Minibinder design against a Rhodobacterales DUF4440 protein

The target is a DUF4440 domain-containing protein from Rhodobacterales, or possibly one domain of it.

Target sequence: MTDTKDCAALQAREHARCAALMAGDAEALDPMLADDLVHIHLNGMADGKASYLAGVRDAYRFRGLSRGDLTIRSYGDFAVMTGPLSQQLEVLSTGQVMDVRAMTTQTWLRQSGEWVLNTCHSTPLQS

Starting binder: MSEEEEEELERKYLVMAPPISMIIMQWGVPEGARLLREYKRELRRAYRETPPGERERRLEEVKEDFRRKIKKVLDEAERERARR

Every structure and outcome here is computed, so each verdict reflects a modelled interface and not a measurement.

The first step is D75P, and predicted affinity falls sharply. Asp75, in the binder's fourth helix, hydrogen-bonds to the target's Gln96, while the proline variant cannot be placed reliably on the target. Proline cannot make that side-chain bond and probably also distorts the helix. The starting design remains the baseline.

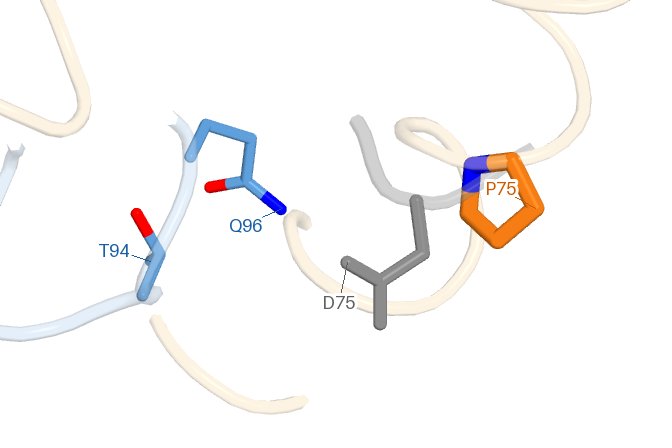
D75P laid onto the earlier pose near target Thr94 and Gln96, with the old side chain gray, the new one orange and target residues blue. Dashes in these pictures mark polar contacts in a single prediction; some don't hold up in repeat predictions, and the text doesn't count them.

With M25A, computed binding stays about level. Met25, in the binder's second helix, rests against target Asn43, and alanine makes no consistent contact. That interaction appears to contribute little, and the baseline keeps Met25.

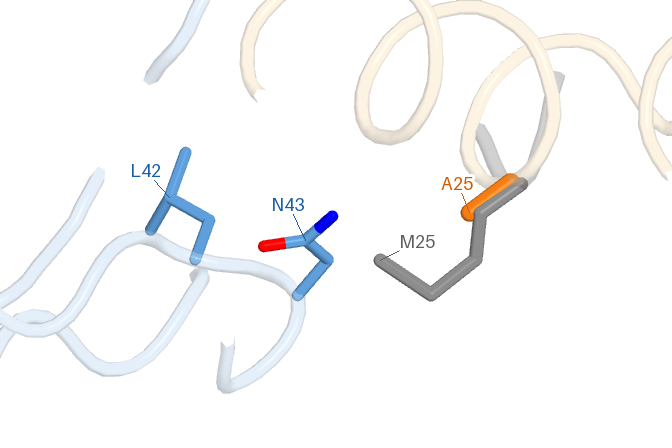
M25A beside target Leu42 and Asn43.

Next comes I70H, for which predicted affinity decreases greatly. Ile70, in the fourth helix, only grazes target Thr94, yet the variant has no dependable binding position. So light a contact hardly explains the loss; a polar ring may instead disturb the binder's own hydrophobic packing. The edit is dropped.

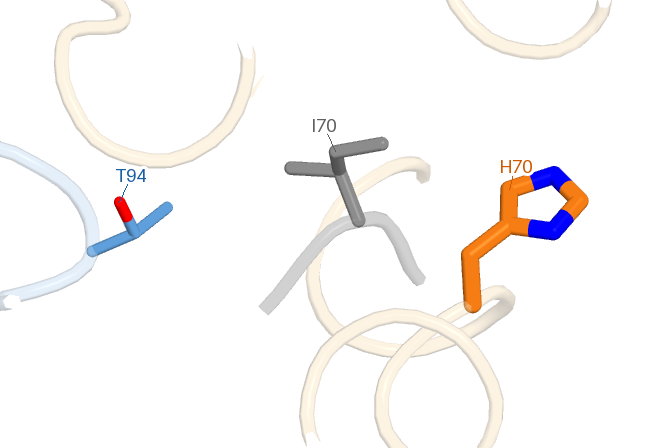
I70H laid onto the earlier pose near target Thr94.

E10K makes predicted affinity rise substantially. Glu10, in the first helix, has no lasting contact with the target, whereas Lys10 hydrogen-bonds to the backbone of target Ala46. Binder Glu7 also gains a hydrogen bond to target Ser51. Lysine can donate to a backbone carbonyl, as glutamate cannot, and its positive charge probably suits the neighboring target Asp47. This design becomes the baseline.

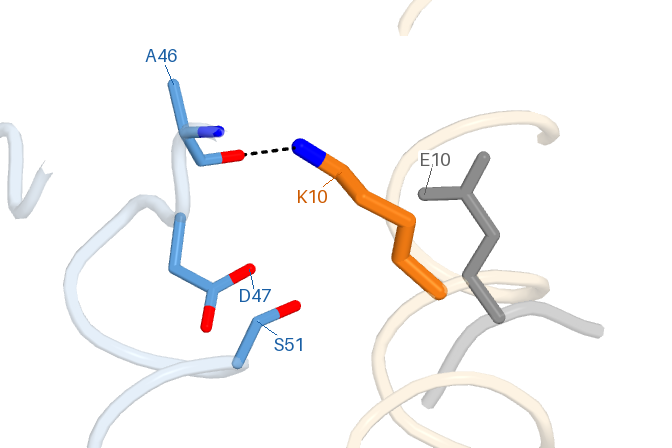
E10K with target Ala46, Asp47 and Ser51.

Computed binding goes down with K63M. Neither lysine nor methionine at this fourth-helix position engages the target consistently. Elsewhere, binder Leu74 gains contact with target Thr94 and binder Glu78 gains a hydrogen bond to target Gln96, so the contacts do not explain the decline. Lys63 stays.

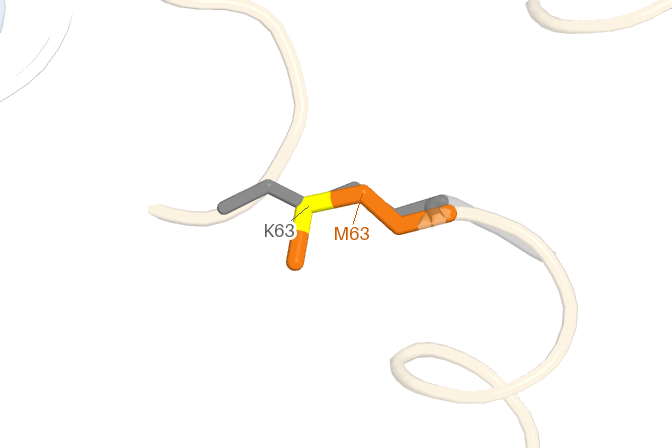
K63M, with no target residue close enough to draw.

The next step combines E7D, V15R, S21A and I23E, and predicted affinity falls steeply. In the baseline, Glu7 bonds to target Ser51, and the loop residue Val15 lies against target Ser51, Ala54, Gly55 and Ala59. In the second helix, Ser21 meets target Asn43, and Ile23 meets target Gln96 and Met98. The variant yields no trustworthy complex. Putting charges into two nonpolar contacts is a plausible cause, but no edit is isolated, and none is kept.

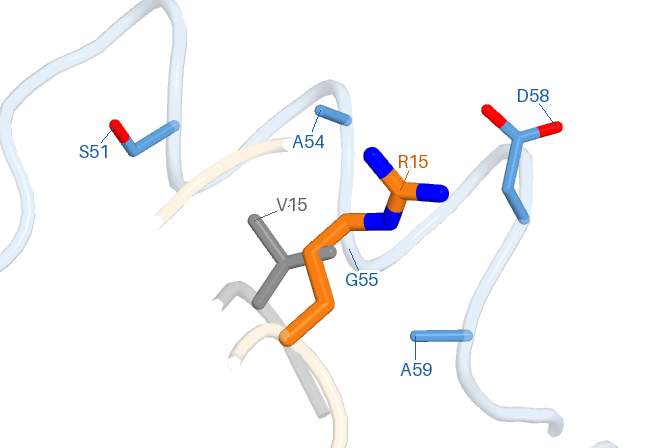
V15R with target Ser51, Ala54, Gly55, Asp58 and Ala59.

For I20A, predicted affinity decreases markedly. Ile20, in the second helix, only brushes target Val91, but with alanine the binder's placement becomes uncertain. The larger side chain may support the helix that presents much of the binding surface. The baseline retains it.

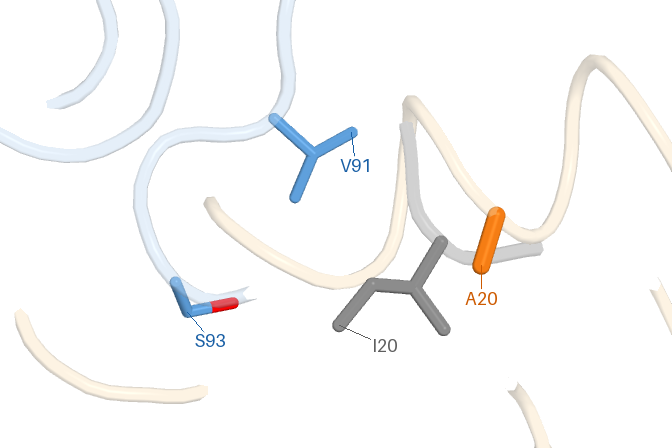
I20A near target Val91 and Ser93.

Together, E7D, I23T, M25N and D75E send computed binding far down. Asp7 and Glu75 make only faint contact with target Ser51 and Gln96, respectively, where their predecessors form hydrogen bonds. Thr23 merely skims target Val91 and Met98, in place of isoleucine's firmer fit against Gln96 and Met98, and Asn25 loses target Asn43. Since alanine is tolerated at 25, that last contact is the least likely explanation. The set is discarded.

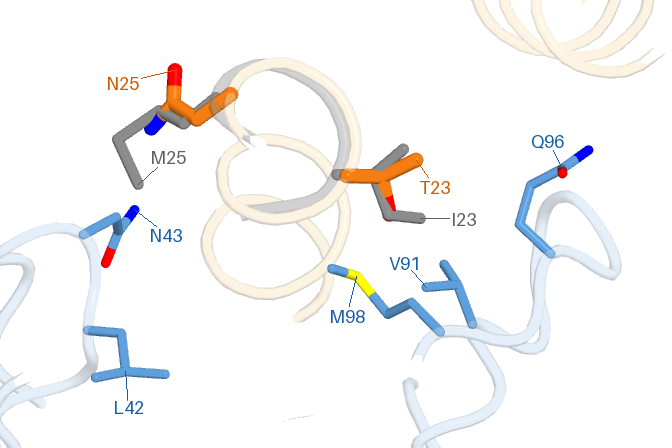
I23T and M25N with target Leu42, Asn43, Val91, Gln96 and Met98.

E7Y follows, and predicted affinity falls a long way. The hydrogen bond from Glu7 to target Ser51 gives way to a glancing contact between tyrosine and target Ala50. Binder Lys10 gains a salt bridge with target Asp47, which evidently does not compensate. Glutamate's reach and charge may both matter here, as the shorter aspartate also misses the Ser51 bond in the previous step. Glu7 stays.

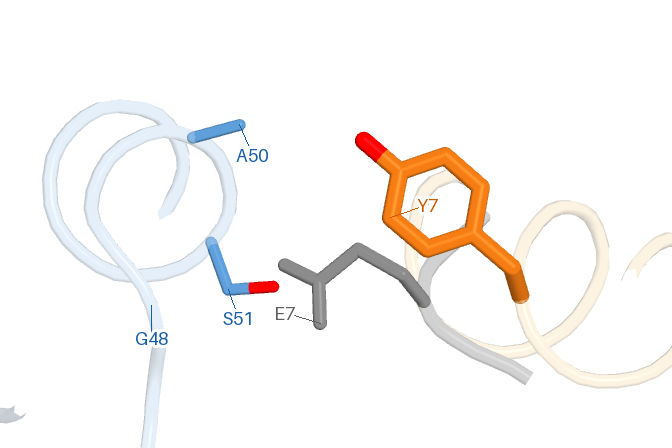
E7Y near target Gly48, Ala50 and Ser51.

With E3A, R11E, I23V and K40M, predicted affinity increases. In the first helix, position 3 has no regular target contact before or after, while Glu11 keeps arginine's contacts with target Ala50 and Ser51 but not Ala54. Val23 preserves the fit against target Gln96 and Met98. Met40, in the third helix, gives up lysine's marginal contact with target Met45. No new contact explains the gain, though reversing the charge at 11 might suit the nearby target Arg57. Credit belongs to the set, and all four edits enter the baseline.

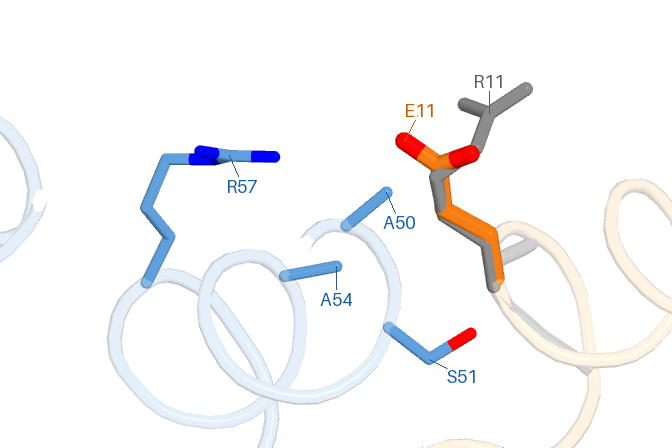
R11E with target Ala50, Ser51, Ala54 and Arg57.

Computed binding goes down heavily under E11Y, Q26Y, K71T and L74I. Besides Glu11's contact with target Ala50 and Ser51, these edits alter Gln26, which lies on target Met98 and bonds to the backbone of Asp99. They also replace Lys71, which bonds to the backbone of target Thr94, and Leu74, which sits against target Thr94 and Gln96. No reliable pose emerges. Threonine is probably too short to stand in for lysine, and tyrosine may fit poorly in place of glutamine, but the effects cannot be separated. The baseline holds.

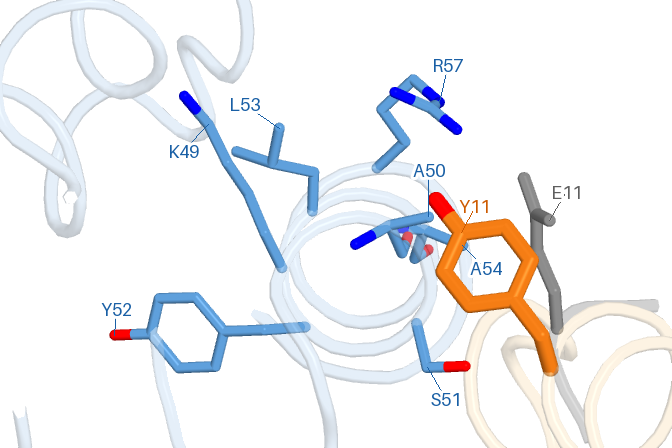
E11Y laid onto the earlier pose near target Ala50, Ser51, Ala54 and Arg57.

P18T, P19L, V23W and I70S come next, and predicted affinity decreases steeply. Near the start of the second helix, Pro18 nestles against target His41 and Met45, and Pro19 against target Tyr60 and Val91. Val23 meets target Gln96 and Met98, while Ile70 lightly touches target Thr94. The variant cannot be positioned with confidence. Lost backbone rigidity, crowding by tryptophan and weaker internal packing at 70 could each contribute. Nothing is carried forward.

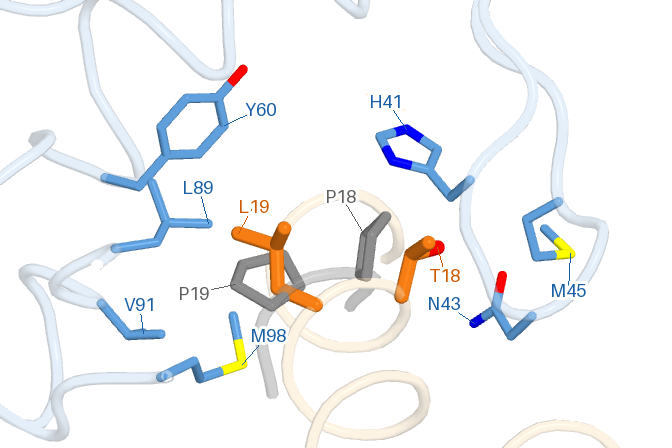
P19L and P18T with target His41, Met45, Tyr60 and Val91.

On its own, P18A makes predicted affinity fall sharply. Proline's contacts with target His41 and Met45 give way to an uncertain complex. Its ring probably both fills this site and fixes the local backbone, which a methyl group cannot do. Pro18 remains.

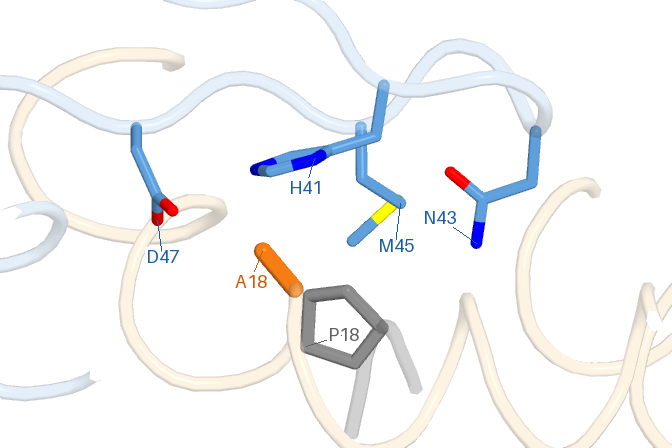
P18A with target His41, Asn43, Met45 and Asp47.

When P18A is joined by P19A, Q26I and D75N, computed binding again goes far below the baseline. Ala18 keeps target Met45 and forms a backbone hydrogen bond to Asn43, but loses His41. Ala19 still meets target Tyr60 and Val91, and Asn75 still bonds to target Gln96. Ile26 loses the bond to target Asp99 and only grazes Met98 and Val100.

The binder also seems to shift. Its Met16, Ile20 and Glu78 gain contacts with target Ser93, Thr94 and Gln96, respectively, while its Lys10, Ala17 and Ser21 lose those with target Ser51, Met45 and Asn43. P18A alone could account for the decline, so the other edits cannot be judged individually. The baseline is unchanged.

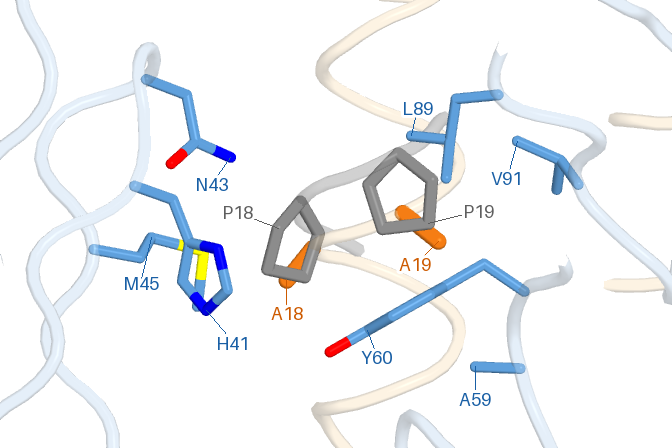
P19A and P18A with target His41, Asn43, Met45, Tyr60 and Val91.

With R68K, predicted affinity decreases greatly. Arg68, in the fourth helix, makes no sustained target contact, and the edit preserves its charge, yet the variant has no convincing pose. The interface contacts offer no explanation. Arg68 is retained.

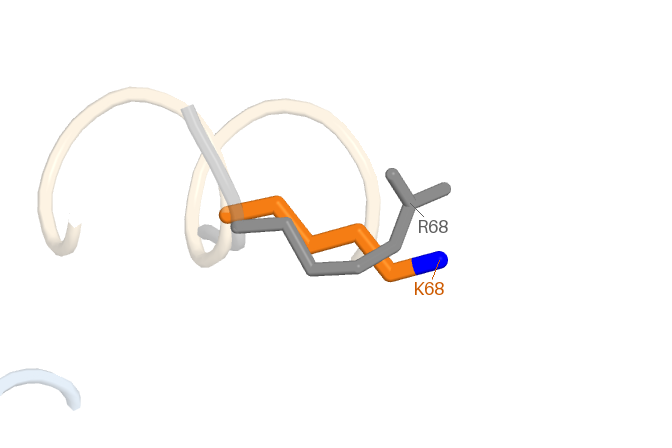
R68K laid onto the earlier pose, with no target residue close enough to draw.

G28N leaves predicted affinity essentially unchanged. This position lies in the loop after the second helix, and neither residue keeps contact with the target. Asparagine can often adopt the backbone angles of a loop glycine, which may explain the tolerance. The baseline keeps Gly28.

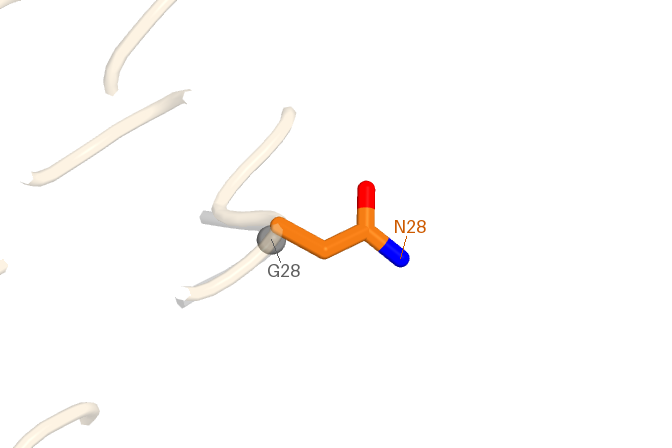
G28N, with no target residue close enough to draw.

The best design carries E10K together with E3A, R11E, I23V and K40M. Its modelled interface is confident, and its predicted affinity is far above that of the start.

Final binder: MSAEEEEELKEKYLVMAPPISMVIMQWGVPEGARLLREYMRELRRAYRETPPGERERRLEEVKEDFRRKIKKVLDEAERERARR

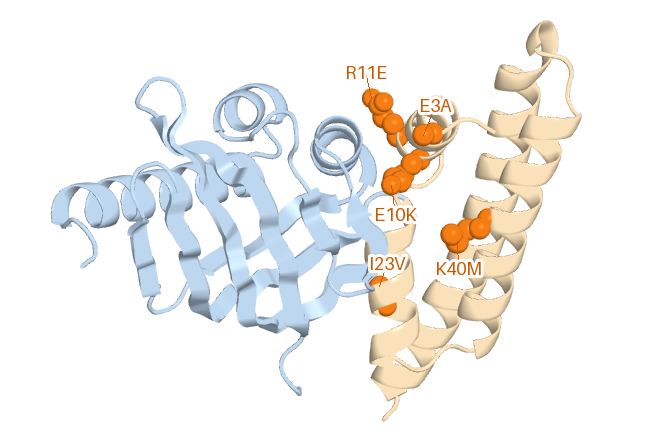
The final complex, with the target pale blue, the binder pale orange and side chains that differ from the start as orange spheres.

The predictions favor a compact, largely nonpolar center on the binder. Pro18 against target His41 and Met45 has the most direct support. Around it, Val15 covers target Ala54, Gly55 and Ala59, Pro19 meets target Tyr60 and Val91, and Met22, untested here, spans target Leu42, Asn43 and Met98. Valine or isoleucine fits at 23 against target Gln96 and Met98, whereas charged, polar and bulky replacements appear only in sets that fare poorly.

At the edges, the models favor polar side chains of suitable reach. Lysine at 10, bonding to the backbone of target Ala46, is the clearest gain. Gln26 and Lys71 bond to the backbone of target Asp99 and Thr94, and Asp75 bonds to target Gln96. Glutamate is preferred to tyrosine at 7, although its bond to target Ser51 is not among the final design's steady contacts.

Positions 25 and 28 tolerate the substitutions tried. The predictions argue against proline at 75, against shrinking Pro18 or Ile20, and against a polar residue in place of Ile70. They also favor keeping Lys63 and Arg68, since even positions with no steady target contact can affect computed binding.